Q: Which surface of the target does this binder cover?

A: The target is shikimate kinase from Clostridia, and the 66-residue minibinder lies across a face made of helices and a neighbouring strand. Every structure and binding effect here is computed, not measured.

Q: The target sequence is: MPKFIQIIGPQAVGKMTVGQELAKITGYKLLYNHMTIEMVRLIFDYDKEAFRRMNSIIRYEIFKEFSKSNEKGIIFTGCFDFENDFKEEKEETDKWMSLFDETYTIELETTLEERLRRNKTANRLEHKASKRDLEWSENDIYRSLKKHRLNSKPGEGEKVFENFYKIDNTNISAEDVAKMIKEKFDL

The binder starts as: SEEERQEIVRMFALLLKKMEERGWLDTPKGRAQYEIARYVYEKYREGDIPEALKVMMEFLQIYLDQ

This is the structural model for those sequences.
């Protein structure tokens, strides 16, 4: 039975980079939030309801078939709202996690200042990011702060998820965070 | 469910059609992306779900914005 690992946290906290490093040292497969989003958006860019429904269906089918496979594990990265969207997001993640015997949740956090810095660096590394793309991504960070709570309060994550581990990665490299996760859960 | 599986098959048919309409076949990179998507579609239709998902995971790592 493959293991299911989710890495949660706000935008620009380093979920993708940590996920990539963890996949490298474990041999697990990585599914970013955006992987399915970009494909489904190409088809349903005009219909948000169809987009959301189809994105949910394909993610669930990927997890379902993966849970039947001989793979070691799968890593998913995404945001999780502990406040306004909690009920809906918990229901969806419960559906995924019910497919697996072993599930693990890592929450990443850092300061807003560090997230803004990391967001700018990621756009610069792409070299294709326009001024508009950077402005949009920074506005998304601020918008999310107003609408959601993407980090848990003390003790909250342990009540919501099994095998929960929260890491402040402000001064820790993605490689070292991945090593910490692997050691913590014997992955 | 079988209904959800058929929805995925239909989604890939729509994806292939959209990729043709937007000019994926006009470049070597776009053609390669199209052929991978077509392979996933065919394998999912045939019921070879393990193969379809293996290739789908690889396909999803491709940047689709041309």
């Amino acid at each position: 039975m493959p293991k299911f690992i989710q890495i949660i946290g706000p935008q620009a906290v380093g979920k993708m980079t940590v996920g990539q490093e963890l996949a490298k040292i474990t041999g697990y497969k990585l599914l970013y939030n955006h992987m399915t989003i970009e494909m489904v958006r190409l088809i349903f860019d005009y219909d948000k309801e169809a987009f959301r429904r189809m994105n949910s269906i394909i993610r669930y089918e990927i997890f379902k078939e993966f849970s039947k496979s001989n793979e070691k594990g799968i890593i998913f990265t995404g945001c999780f709202d502990f406040e306004n969207d909690f009920k809906e997001e918990k229901e969806e993640t419960d559906k995924w996690m019910s497919l697996f015997d072993e599930t693990y949740t890592i929450e990443l956090e850092t300061t807003l200042e560090e997230r803004l810095r990391r967001n700018k660096t990621a756009n610069r590394l792409e070299h294709k990011a326009s001024k508009r793309d950077l402005e949009w991504s920074e506005n998304d960070i601020y918008r999310s702060l107003k609408k959601h709570r993407l980090n848990s309060k003390p003790g909250e994550g342990e009540k919501v998820f099994e095998n929960f581990y929260k890491i402040d990665n402000t001064n820790i490299s993605a490689e070292d965070v991945a090593k910490m996760i692997k050691e913590k859960f014997d992955l | 469910s079988e209904e959800e599986r058929q929805e995925i098959v239909r989604m890939f048919a729509l994806l292939l059609k959209k990729m043709e309409e937007r000019g994926w076949l006009d470049t070597p990179k776009g053609r390669a992306q199209y052929e991978i998507a077509r392979y996933v579609y065919e394998k999912y239709r045939e019921g070879d779900i393990p193969e379809a998902l293996k290739v789908m995971m690889e396909f999803l790592q491709i940047y689709l914005d041309q």

Each trial alters the best design so far, the parent sequence. Would L14→M + L15→V hurt how the binder sticks?

A: Yes, it's predicted to hurt, so the parent sequence stays. Both leucines sit in the binder's first helix and touch target I43, with L15 also reaching target M39 and L42. The variant has no reliable placement. Valine may be too short, but the substitutions aren't tested separately.

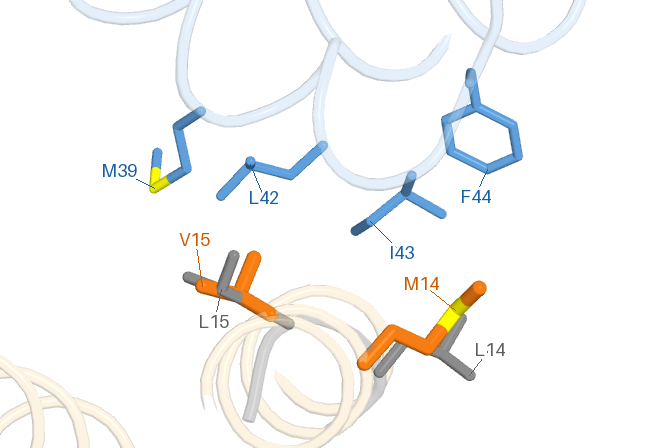
L14→M + L15→V beside target M39, L42 and I43, with old side chains gray, new ones orange and target residues blue. The close-ups each come from a single predicted structure, whose polar contacts are dashed; some don't hold up in repeat predictions, and the text doesn't count them.

Q: True or false: E4→L + F59→V would cost some binding.

A: True, the prediction is a loss, with no dependable bound pose. Binder E4 lies near the like charge of target E61, while F59, in the third helix, rests on target M39. Losing that ring may outweigh any relief from repulsion.

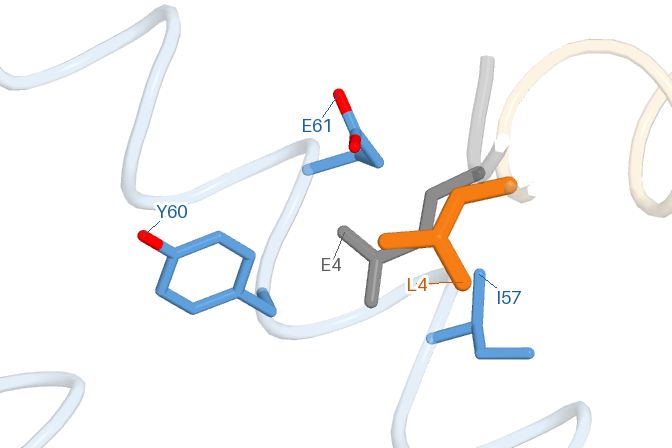
E4→L near target I57, Y60 and E61.

Q: How does E7→G + F59→R stack up against the parent sequence?

A: Behind it in predicted binding, and its placement is uncertain. Glycine cannot keep binder E7's salt bridge to target R53, and arginine puts a charge where F59 meets nonpolar target M39. Either could be responsible.

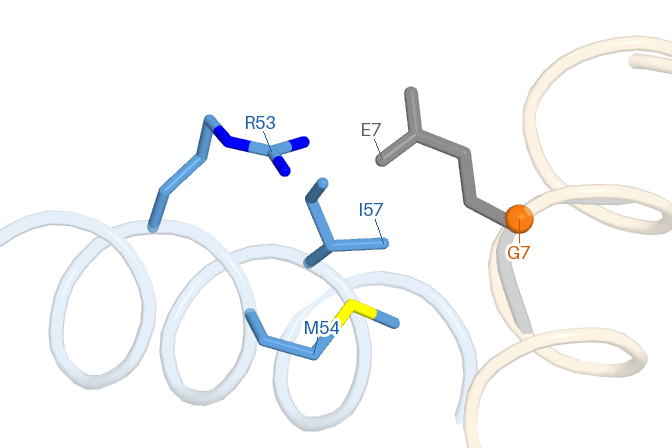
E7→G, overlaid on the parent's pose, near target R53, M54 and I57.

Q: Is K18→E + M57→Y a gain in affinity?

A: Yes, predicted affinity improves, and this becomes the parent sequence. In the third helix, M57 touches target L31 and I62; tyrosine instead lies against target K29 and L30 and hydrogen-bonds to the L30 backbone. In the first helix, E18 only grazes target L42, where lysine packs, and binder R22 loses its salt bridge to target D45. The new bond to the strand plausibly outweighs those losses.

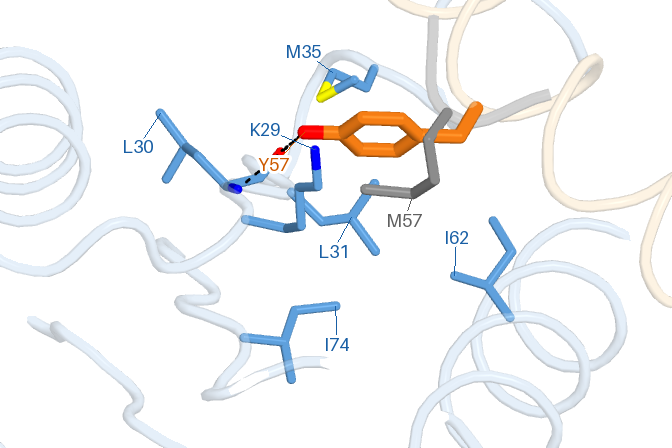
M57→Y beside target K29, L30, L31 and I62.

Q: Does L15→N strengthen or weaken the complex?

A: It greatly weakens the modelled complex, leaving no trustworthy pose. Binder L15 nestles among target M39, L42 and I43, where a polar amide would probably shed water without finding hydrogen-bond partners.

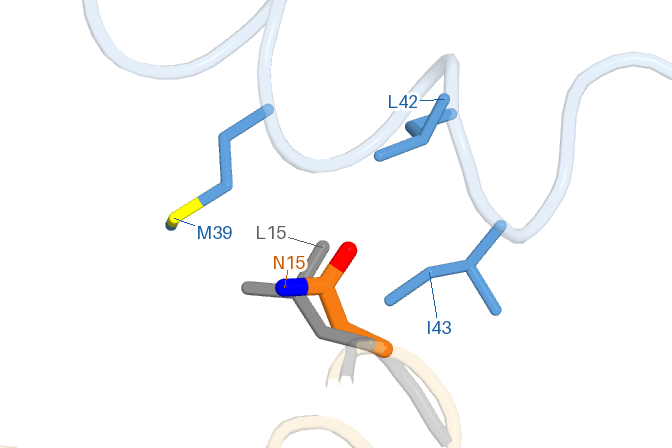
L15→N, overlaid on the parent's pose, among target M39, L42 and I43.

Q: Could you say whether L53→H is favourable for binding?

A: It is predicted to be strongly unfavourable. Binder L53, in the third helix, leans on target E61, I62 and E65. The variant can't be placed with confidence, but a rigid ring may fit poorly against that helix.

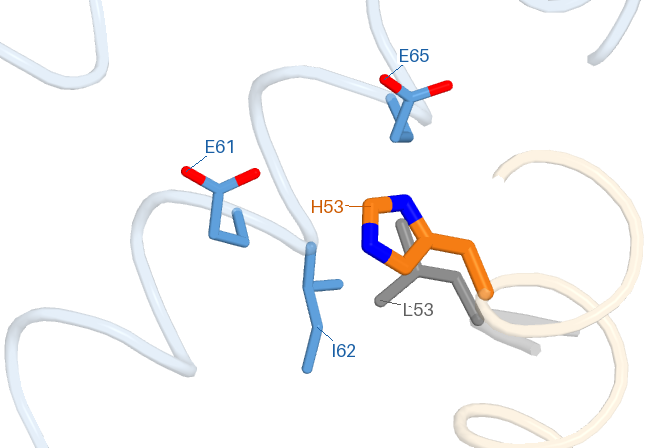
L53→H facing target E61, I62 and E65.

Q: Would Q61→I hurt the binder's hold?

A: Yes, it's expected to. Binder Q61, late in the third helix, touches target M35. Isoleucine might seem a good partner for methionine, and without a reliable pose the contacts don't explain the loss.

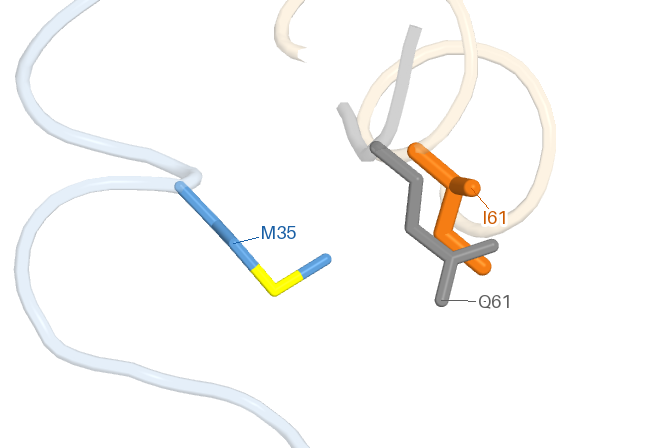
Q61→I next to target M35.

Q: True or false: M11→L + R22→M would cost binding.

A: True, the computed loss is large, and no clear pose emerges. In the first helix, M11 reaches among target M39, I43, M54 and I58, while R22 touches target L42. Leucine may fill that pocket less well, though losing arginine could matter too.

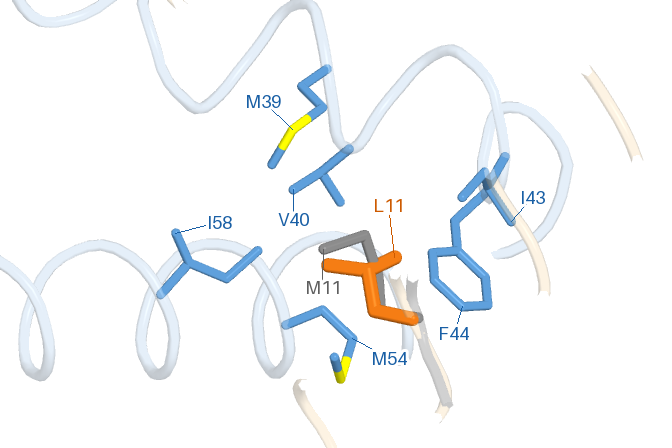
M11→L among target M39, I43, M54 and I58.

Q: How does L53→A compare with the parent sequence?

A: Far ahead in predicted binding, so it is carried forward. Alanine keeps the contact with target E65 and gives up E61 and I62, while binder M56 gains target I58 and E61. A smaller side chain may let the helices settle together, which would also fit the histidine result.

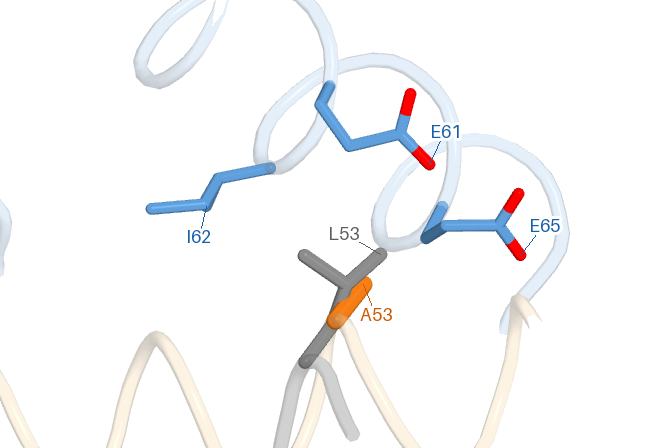
L53→A facing target E61, I62 and E65.

Q: Is E7→K a gain-of-affinity substitution?

A: No, it reduces predicted affinity. Lysine still touches target I57, but the salt bridge to target R53 is gone, suggesting that the negative charge is useful here.

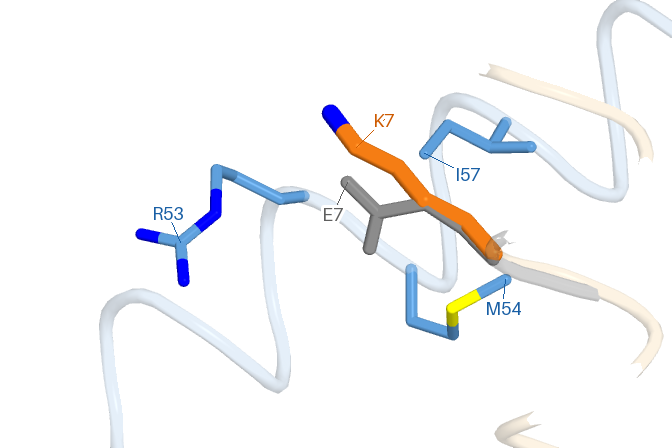
E7→K near target R53, M54 and I57.

Q: Does Y44→N + Y57→M strengthen or weaken the complex?

A: It weakens it sharply in the prediction. Binder Y44, in the second helix, touches target E61; asparagine makes no lasting contact, and binder M56 loses E61 too. Methionine at 57 touches target L31, giving up K29, L30, F66 and the backbone hydrogen bond. Either substitution could contribute.

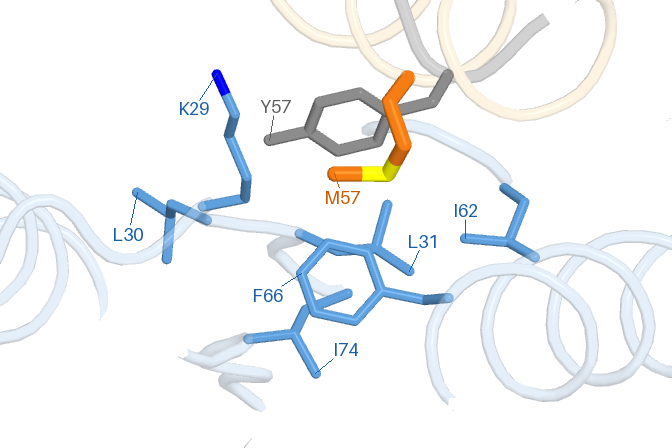
Y57→M beside target K29, L30, L31 and F66.

Q: Is L14→F + L64→K a favourable change?

A: No, it is modelled as very unfavourable, with no settled pose. Binder L14 lies against target I43 and F44, and L64, in the loop after the third helix, against target M39. The ring may crowd the former site, or the charge may suit the latter poorly.

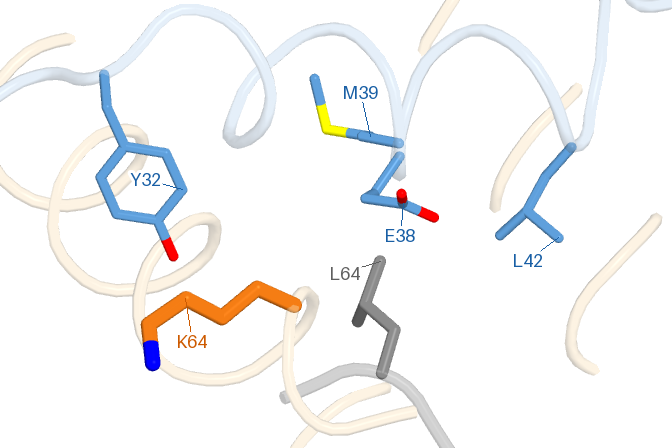
L64→K, overlaid on the parent's pose, near target E38, M39 and L42.

Q: Would R22→Y hurt binding?

A: Yes, it's predicted to hurt badly. Binder R22 rests on target L42, whereas tyrosine finds no stable partner, although binder Y57 gains target M35. Arginine's flexible stem may suit this spot, but the contacts hardly explain so large a drop.

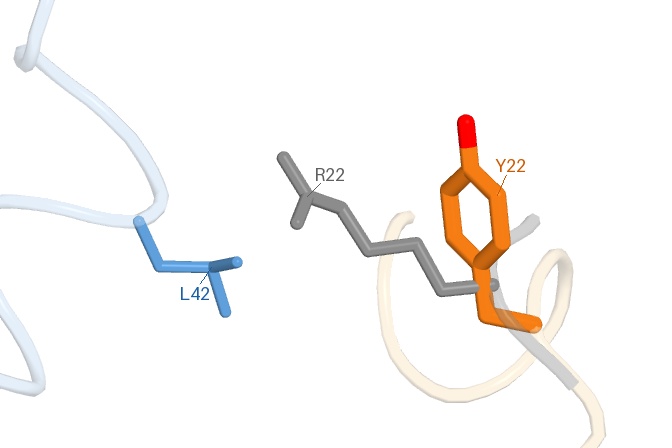
R22→Y near target L42.

Q: True or false: Y57→R + L60→Y would cost binding.

A: True, a great deal is expected to go, and the pose is unresolved. The pair removes the tyrosine bonded to target L30 and enlarges binder L60, which fits against target M35, T36 and M39. A lost anchor and crowding are both plausible.

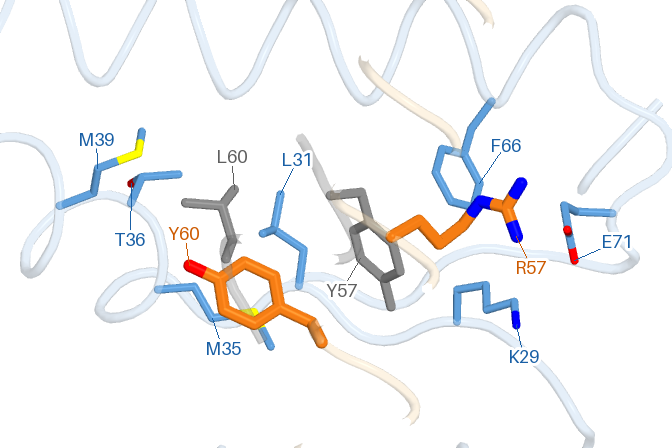
Y57→R + L60→Y, overlaid on the parent's pose, near target K29, L31, M35, T36 and M39.

Q: How does E2→D + M11→F stack up against the parent sequence?

A: Far ahead on computed binding, and both are kept. Phenylalanine retains methionine's contacts with target M39, I43, M54 and I58 and adds V40 and F44. Binder L14 loses target F44, while binder E18 gains target I43. Position 2 has no consistent contact either way, so fuller packing of the hydrophobic pocket is the likelier cause, though it isn't isolated.

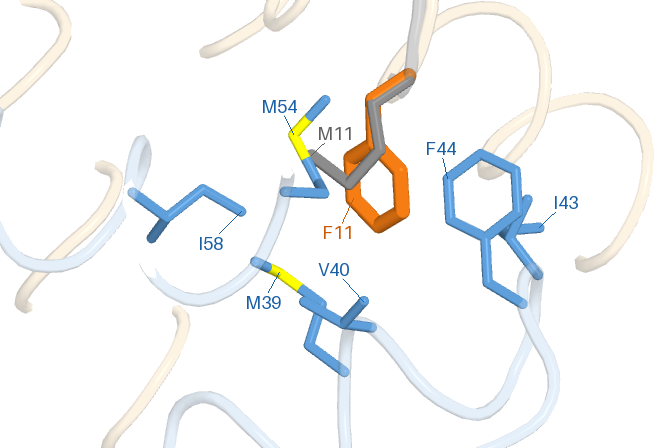
M11→F among target M39, V40, I43, F44, M54 and I58.

Q: Does I8→L + L64→Q raise affinity?

A: Yes, predicted affinity rises, and both enter the parent sequence. In the first helix, leucine touches target I57 and E61 just as isoleucine does, while Q64 lets go of target M39. Binder R22, Y57 and Y63 pick up target L42, I62 and E38 respectively, and binder I49 loses target E65. The gain may reflect a small shift across the interface.

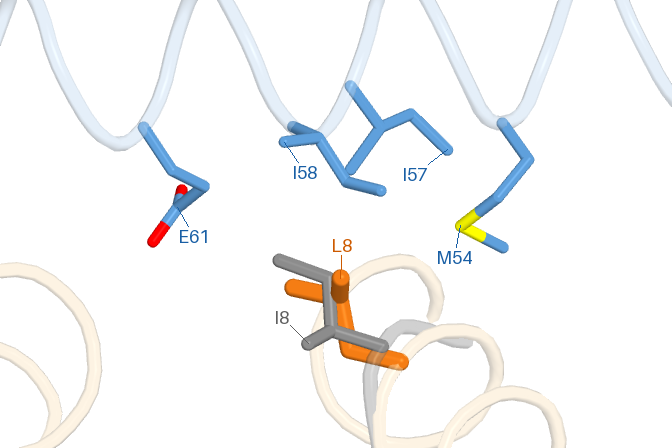
I8→L near target I57, I58 and E61.

Q: Does A53→I + L60→V strengthen or weaken the complex?

A: It weakens the predicted complex severely. Isoleucine regains target E61 and I62, but binder M56 loses target I62 and binder Y57 no longer packs against target L30. Valine falls short of target T36, and binder L8 trades target E61 for I58. Bulk at 53 may wedge the helices apart, and shortening 60 may add to the cost.

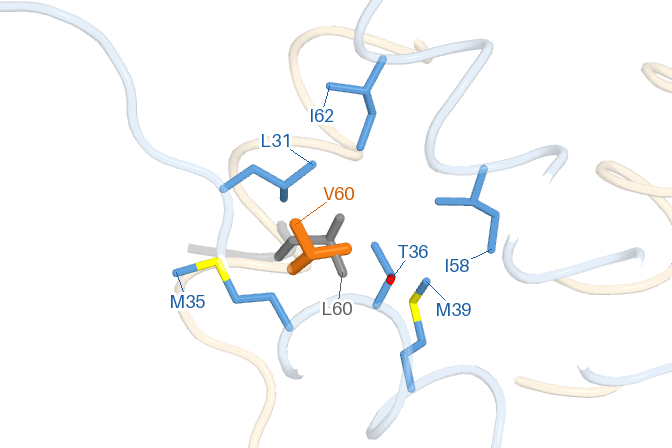
L60→V beside target M35, T36 and M39.

Q: Which design comes out best overall?

A: The one carrying E2→D + I8→L + M11→F + K18→E + L53→A + M57→Y + L64→Q. It is predicted to bind far better than the start, with a confidently modelled interface.

Its sequence is: SDEERQELVRFFALLLKEMEERGWLDTPKGRAQYEIARYVYEKYREGDIPEAAKVMYEFLQIYQDQ

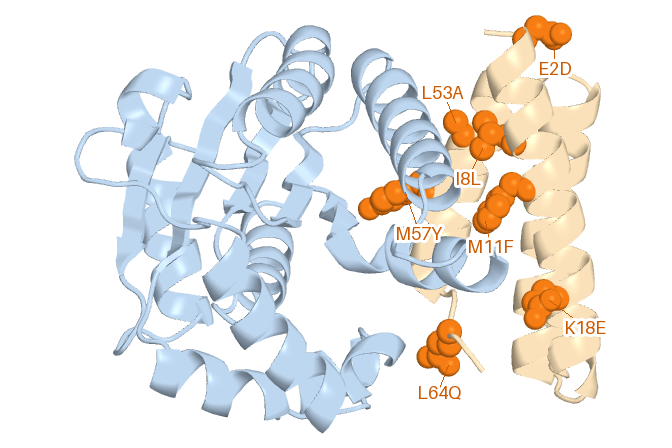
The final complex, with the target pale blue, the binder pale orange and side chains that differ from the start as orange spheres.

Q: What does this target want from a binder?

A: The predictions favour nonpolar side chains over the patch around target M39 and I43: an aromatic ring at binder 11, flanked by L14, L15, F59 and L60. They favour a small residue at binder 53, with M56 against target I58 and I62. Polar anchors complete the interface: binder E7 pairs with target R53, and binder Y57 and Q61 hydrogen-bond to the backbone of target L30. Binder R22 is worth keeping beside target L42.

Single substitutions in the binder argue against asparagine at 15, bulk at 53, a positive charge at 7, tyrosine at 22 and isoleucine at 61. The preferences at 11, 14, 57, 59 and 60 rest on paired substitutions and are less certain.